Researcher: How does a binder grip a surface that mixes a greasy patch with exposed backbone and many acidic side chains? The target is a DUF4242 domain-containing protein from Natrialbaceae, and the binder is a nanobody, numbered sequentially along its chain.

Target: MSEPELEDFLILRDLDEPLSGETFEAAAEGSVDAVQDLKDEGVGIRWVKSDVRTQQDGAVVGTVCHFQAEDEDTLYKHADRAGLPVTRIDRHGKTLANE

Starting nanobody: QVQLQESGGGLVAAGGSLRLSCAASGNTSSIRYVGWYRQAPGKERELVASIGAFANRYYADSVKGRFTISRDNAKNTVYLAMASLKPEDTAVYYCAARDPTPDPEDYRSASAWNYWGQGTQVTVSS

Modeller: The structures and binding outcomes here are all computed estimates, with no measurement behind them.

Researcher: The binder's Tyr33, in CDR1, rests against target Gly83. What does tyrosine 33 to tryptophan do?

Modeller: The predicted effect is positive, making this the best design so far. Trp33 keeps that contact and hydrogen-bonds to the backbone of target Asp80, which probably outweighs a lost salt bridge between binder Asp103 and target Lys77.

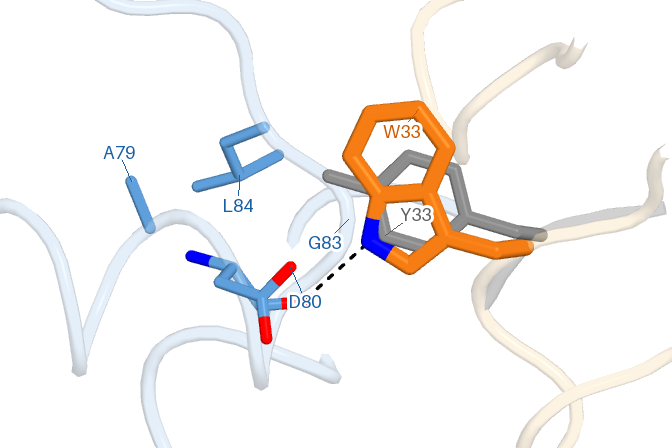
Tyrosine 33 to tryptophan near target Asp80 and Gly83, with the old side chain gray, the new one orange and target residues blue. In every panel, a dashed line is a polar contact in that particular model; the discussion ignores those that don't recur across predictions.

Researcher: In CDR2, Arg57 pairs with target Glu17 and hydrogen-bonds through its backbone to target Asp16. What about arginine 57 to lysine?

Modeller: The predicted effect is neutral, so arginine stays. Lysine loses the hydrogen bond but keeps the salt bridge, suggesting either positive side chain serves.

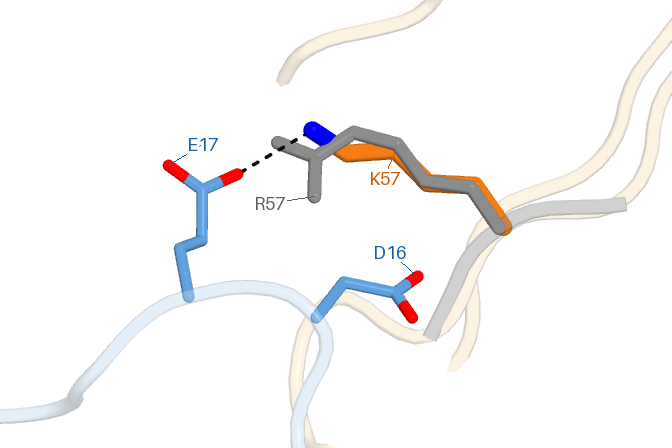
Arginine 57 to lysine beside target Asp16 and Glu17.

Researcher: Ala53 touches target Ala27 and Gly83, bonding backbone to backbone with the latter. And alanine 53 to histidine?

Modeller: That has a strongly negative predicted effect, and no reliable bound arrangement emerges. A ring probably cannot fit where the backbones come so close.

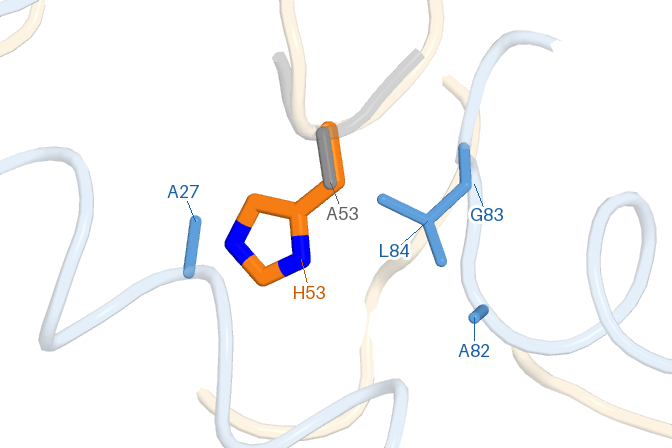
Alanine 53 to histidine near target Ala27 and Gly83.

Researcher: Tyr107, in CDR3, lies against target Asp80. How does tyrosine 107 to proline fare?

Modeller: Its predicted effect is positive, and proline is carried forward. It still touches Asp80, while binder Asp103 gains contact with target Lys77 and a salt bridge to target Arg81. Proline may steady the loop in a useful shape.

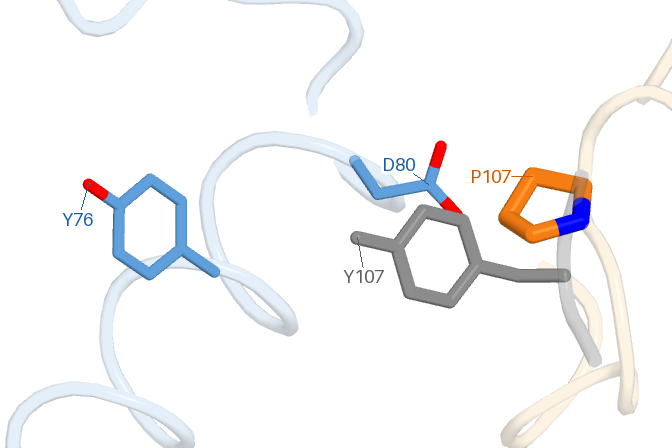
Tyrosine 107 to proline near target Tyr76 and Asp80.

Researcher: Gly52 only grazes target Gly83. What happens with glycine 52 to glutamine?

Modeller: The predicted effect is sharply negative, so glycine stays. Glutamine presses on Gly83, and binder Asn56 trades its bond to that backbone for bonds to target Asp14 and Asp16. The added bulk seems to displace Asn56.

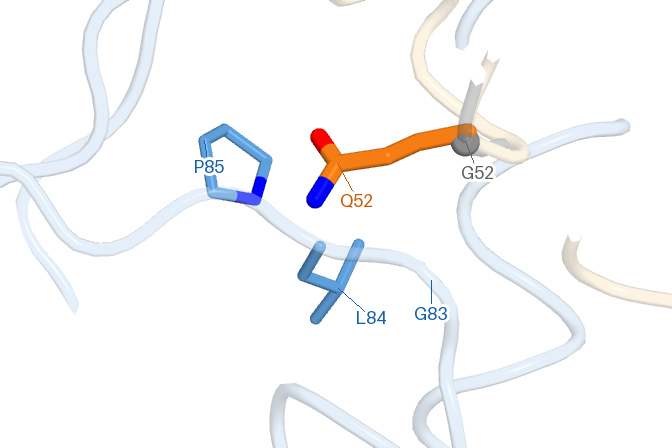
Glycine 52 to glutamine beside target Gly83, Leu84 and Pro85.

Researcher: Asn56 itself hydrogen-bonds to the backbone of target Gly83 and touches Pro85. What of asparagine 56 to proline?

Modeller: This mutant is set aside with a large negative predicted effect. Proline lies against target Gly83, Leu84 and Pro85 but cannot donate a hydrogen bond. Neighbouring contacts also shift, with binder Phe54 leaving target Leu15, so an altered loop shape may contribute.

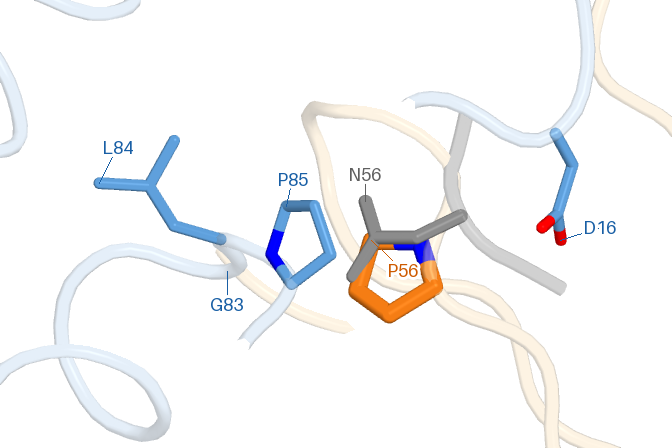
Asparagine 56 to proline near target Gly83, Leu84 and Pro85.

Researcher: Ser30, in CDR1, has no lasting contact with the target. Does serine 30 to arginine matter?

Modeller: Hardly: the predicted effect is neutral, and serine remains. Arginine forms salt bridges with target Asp33 and Asp37, but such pairs may barely repay the cost of shedding water.

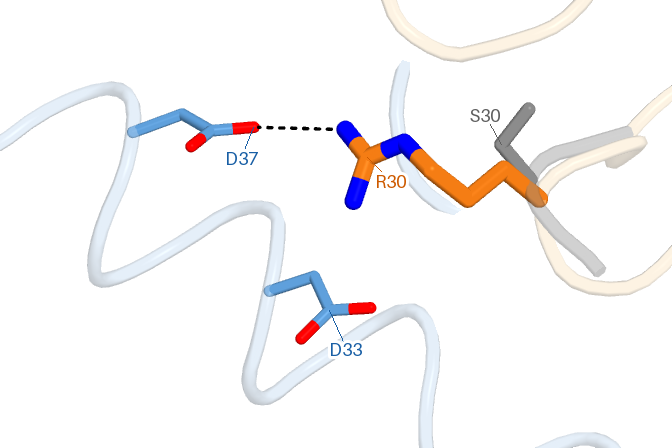
Serine 30 to arginine beside target Asp33 and Asp37.

Researcher: Phe54 nestles among target Leu15, Leu19, Phe24, Ala27, Ala28, Leu84 and Pro85. What follows from phenylalanine 54 to arginine?

Modeller: A strongly negative predicted effect, with no dependable model of the complex. Burying a charge in this hydrophobic pocket is probably too costly.

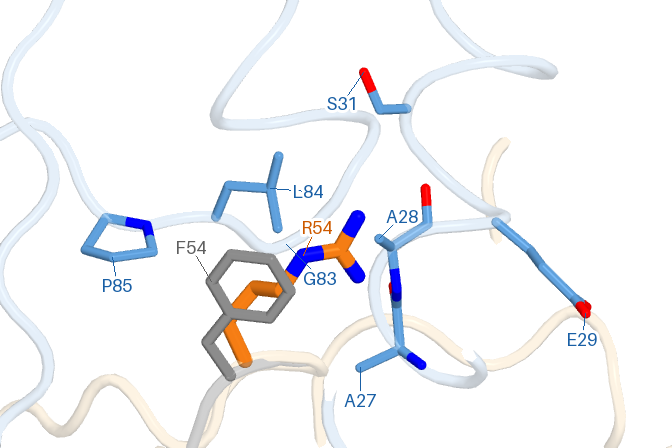
Phenylalanine 54 to arginine, laid onto the earlier design's pose, near target Ala27, Ala28, Leu84 and Pro85.

Researcher: And phenylalanine 54 to tryptophan, in the same pocket?

Modeller: The predicted effect is negligible, so Phe54 stays. Tryptophan keeps those contacts and also reaches target Arg13 and Thr63. The pocket appears to accept a larger aromatic ring without rewarding it.

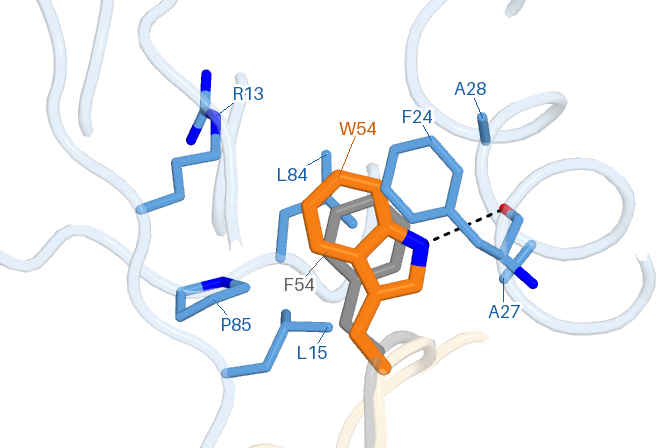
Phenylalanine 54 to tryptophan among target Arg13, Leu15, Phe24, Leu84 and Pro85.

Researcher: Arg32 forms a salt bridge with target Asp33 and leans on target Gly30, Arg81 and Ala82. What about arginine 32 to glycine?

Modeller: The predicted effect is heavily negative, and arginine is kept. Glycine merely brushes target Ala82 and Gly83. Losing both the charge pair and the long side chain's packing is the likely cause.

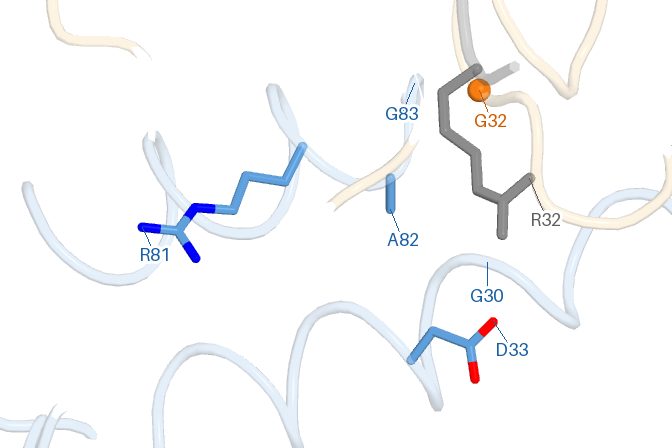
Arginine 32 to glycine near target Asp33, Arg81 and Ala82.

Researcher: Arg98, in CDR3, pairs with target Asp80. How does arginine 98 to phenylalanine compare?

Modeller: It comes out neutral in predicted effect and is not adopted. The ring settles against target Arg81, which loses its contacts with binder Pro100 and Asp103. Binder Arg108 takes over the salt bridge to Asp80, perhaps compensating.

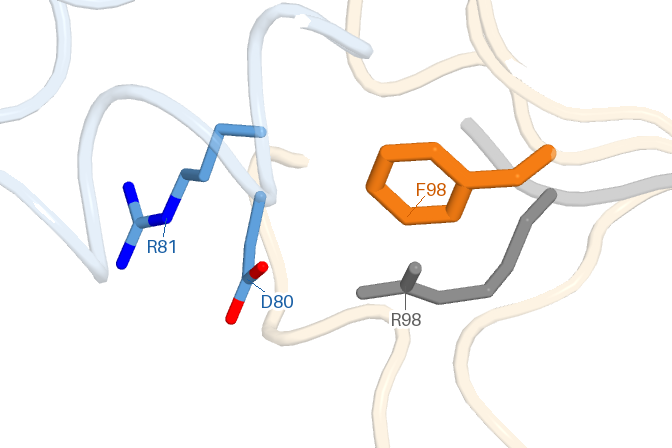
Arginine 98 to phenylalanine beside target Asp80 and Arg81.

Researcher: Back to Asn56, with its bond to target Gly83 and contact with Pro85. What does asparagine 56 to lysine do?

Modeller: Its predicted effect is severely negative, and no trustworthy placement is found. Since proline also fares badly, this spot probably needs a short hydrogen-bond donor like asparagine.

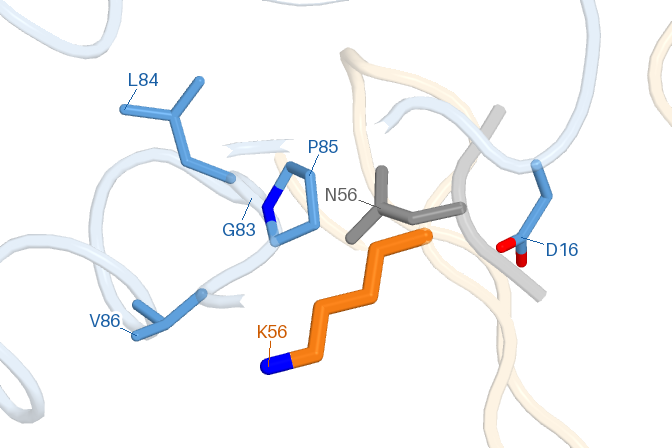
Asparagine 56 to lysine near target Asp16, Gly83 and Pro85.

Researcher: Pro107 sits against target Asp80. What comes of proline 107 to arginine?

Modeller: The predicted effect is negative, so proline stays. Arginine keeps the contact and adds a salt bridge to Asp80. With proline ahead of both tyrosine and arginine, loop shape may count for more here than charge.

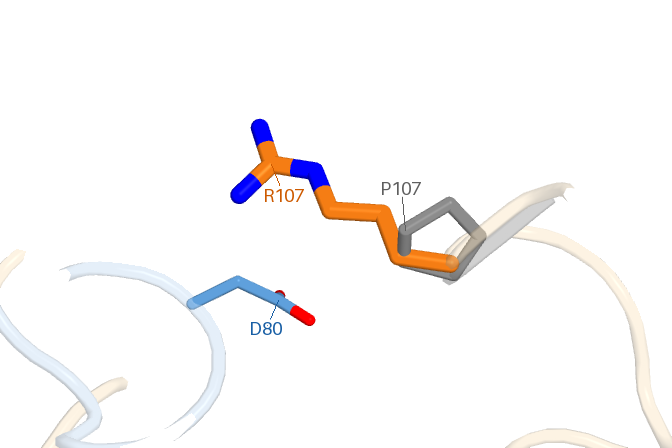
Proline 107 to arginine beside target Asp80.

Researcher: Asp99, also in CDR3, makes no persistent target contact. And aspartate 99 to leucine?

Modeller: Here the predicted effect is positive, giving a new best design so far. Leucine makes no steady contact either, though binder Thr101 now meets target Arg81. The contacts explain little; removing a negative charge near an acidic target might help.

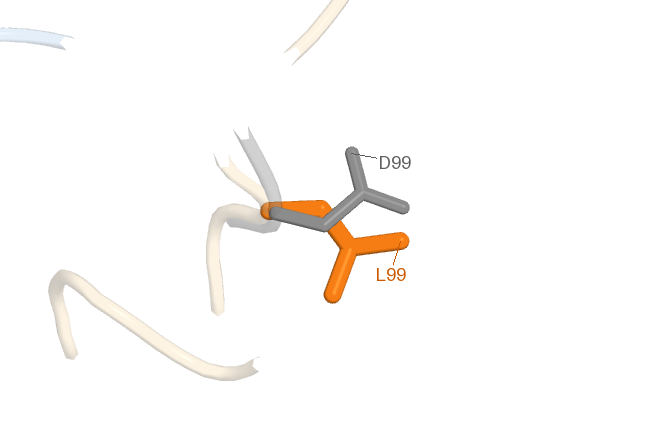
Aspartate 99 to leucine, with no target residue close enough to be drawn.

Researcher: With Leu99 in place, Arg98 still pairs with target Asp80. What does arginine 98 to phenylalanine do now?

Modeller: This time the predicted effect is strongly negative, and Arg98 stays. The ring again meets target Arg81, but binder Arg108 gains no replacement bridge, and binder Ala53 and Arg57 each lose a contact. The missing bridge may explain why the same change fares differently beside a new neighbour.

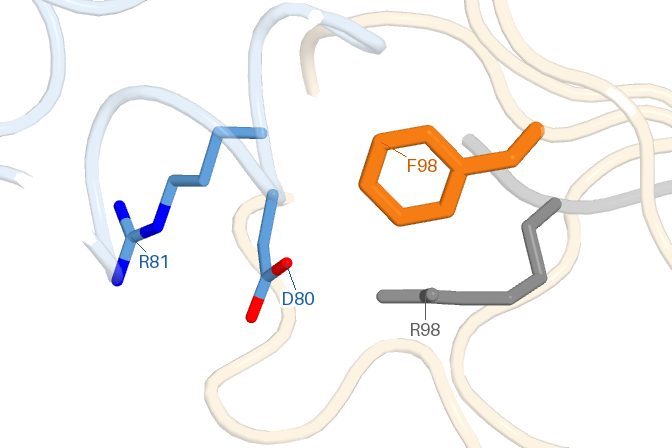
Arginine 98 to phenylalanine in the Leu99 design, beside target Asp80 and Arg81.

Researcher: Neither Ser30 nor CDR3's Ala110 touches the target consistently. What about serine 30 to arginine together with alanine 110 to proline?

Modeller: The pair has a positive predicted effect, and both are carried forward. Arg30 forms a salt bridge with target Asp37, while Pro110 has no steady contact but might stiffen its loop. Arg30 alone is neutral in an earlier design and Pro110 never appears alone, so neither can take the credit.

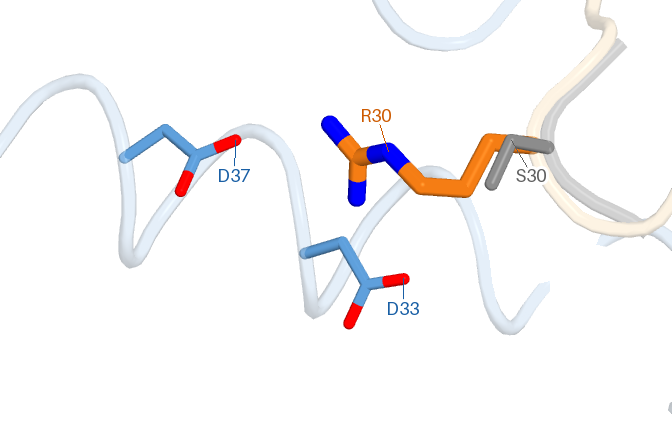
Serine 30 to arginine, one of the paired changes, near target Asp33 and Asp37.

Researcher: Ala55, in CDR2, touches target Glu17. How about alanine 55 to serine?

Modeller: The predicted effect is essentially nil, and alanine remains. Serine makes the same contact, and its hydroxyl apparently adds nothing.

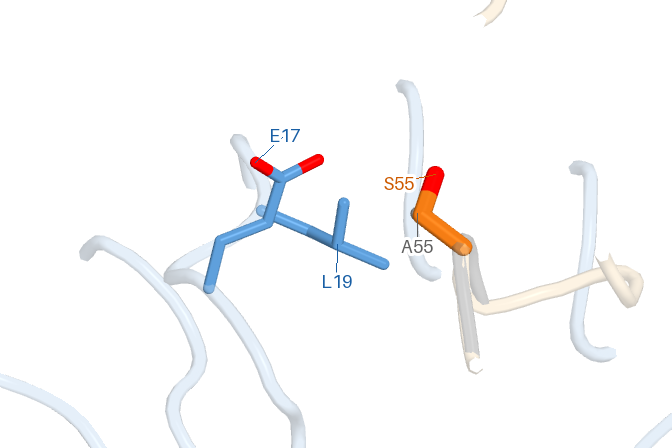
Alanine 55 to serine near target Glu17 and Leu19.

Researcher: Which design comes out best overall?

Modeller: The one carrying Arg30, Trp33, Leu99, Pro107 and Pro110. Its interface is modelled with confidence, and its predicted binding is far better than the starting nanobody's.

Final nanobody: QVQLQESGGGLVAAGGSLRLSCAASGNTSRIRWVGWYRQAPGKERELVASIGAFANRYYADSVKGRFTISRDNAKNTVYLAMASLKPEDTAVYYCAARLPTPDPEDPRSPSAWNYWGQGTQVTVSS

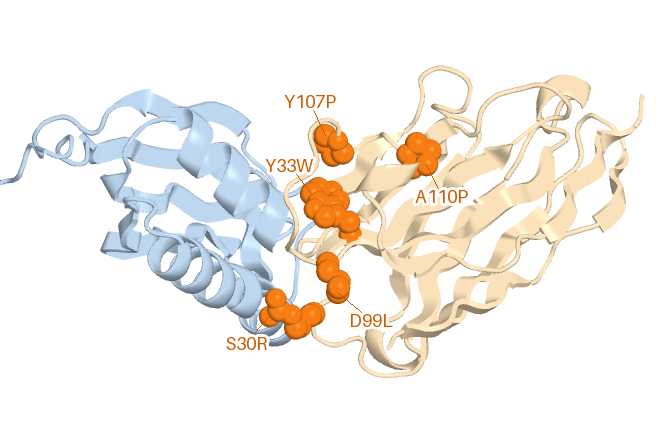
The final complex, with the target pale blue, the binder pale orange and side chains that differ from the start as orange spheres.

Researcher: So what does this target want from a binder?

Modeller: The predictions favor an aromatic ring at binder position 54, filling the hydrophobic pocket. Around it they favor small residues at 52 and 53, with Ala53 and Asn56 bonding to the backbone of target Gly83, and Trp33 bonding to that of target Asp80. Positive side chains at binder positions 32, 57 and 98 meet target Asp33, Glu17 and Asp80. In CDR3, proline is preferred at 107, and leucine over aspartate at 99.

They disfavor charge in the pocket, bulk at 52 or 53, proline or lysine at 56, and stripping away Arg32 or, beside Leu99, Arg98. An extra salt bridge alone is no assurance of better predicted binding.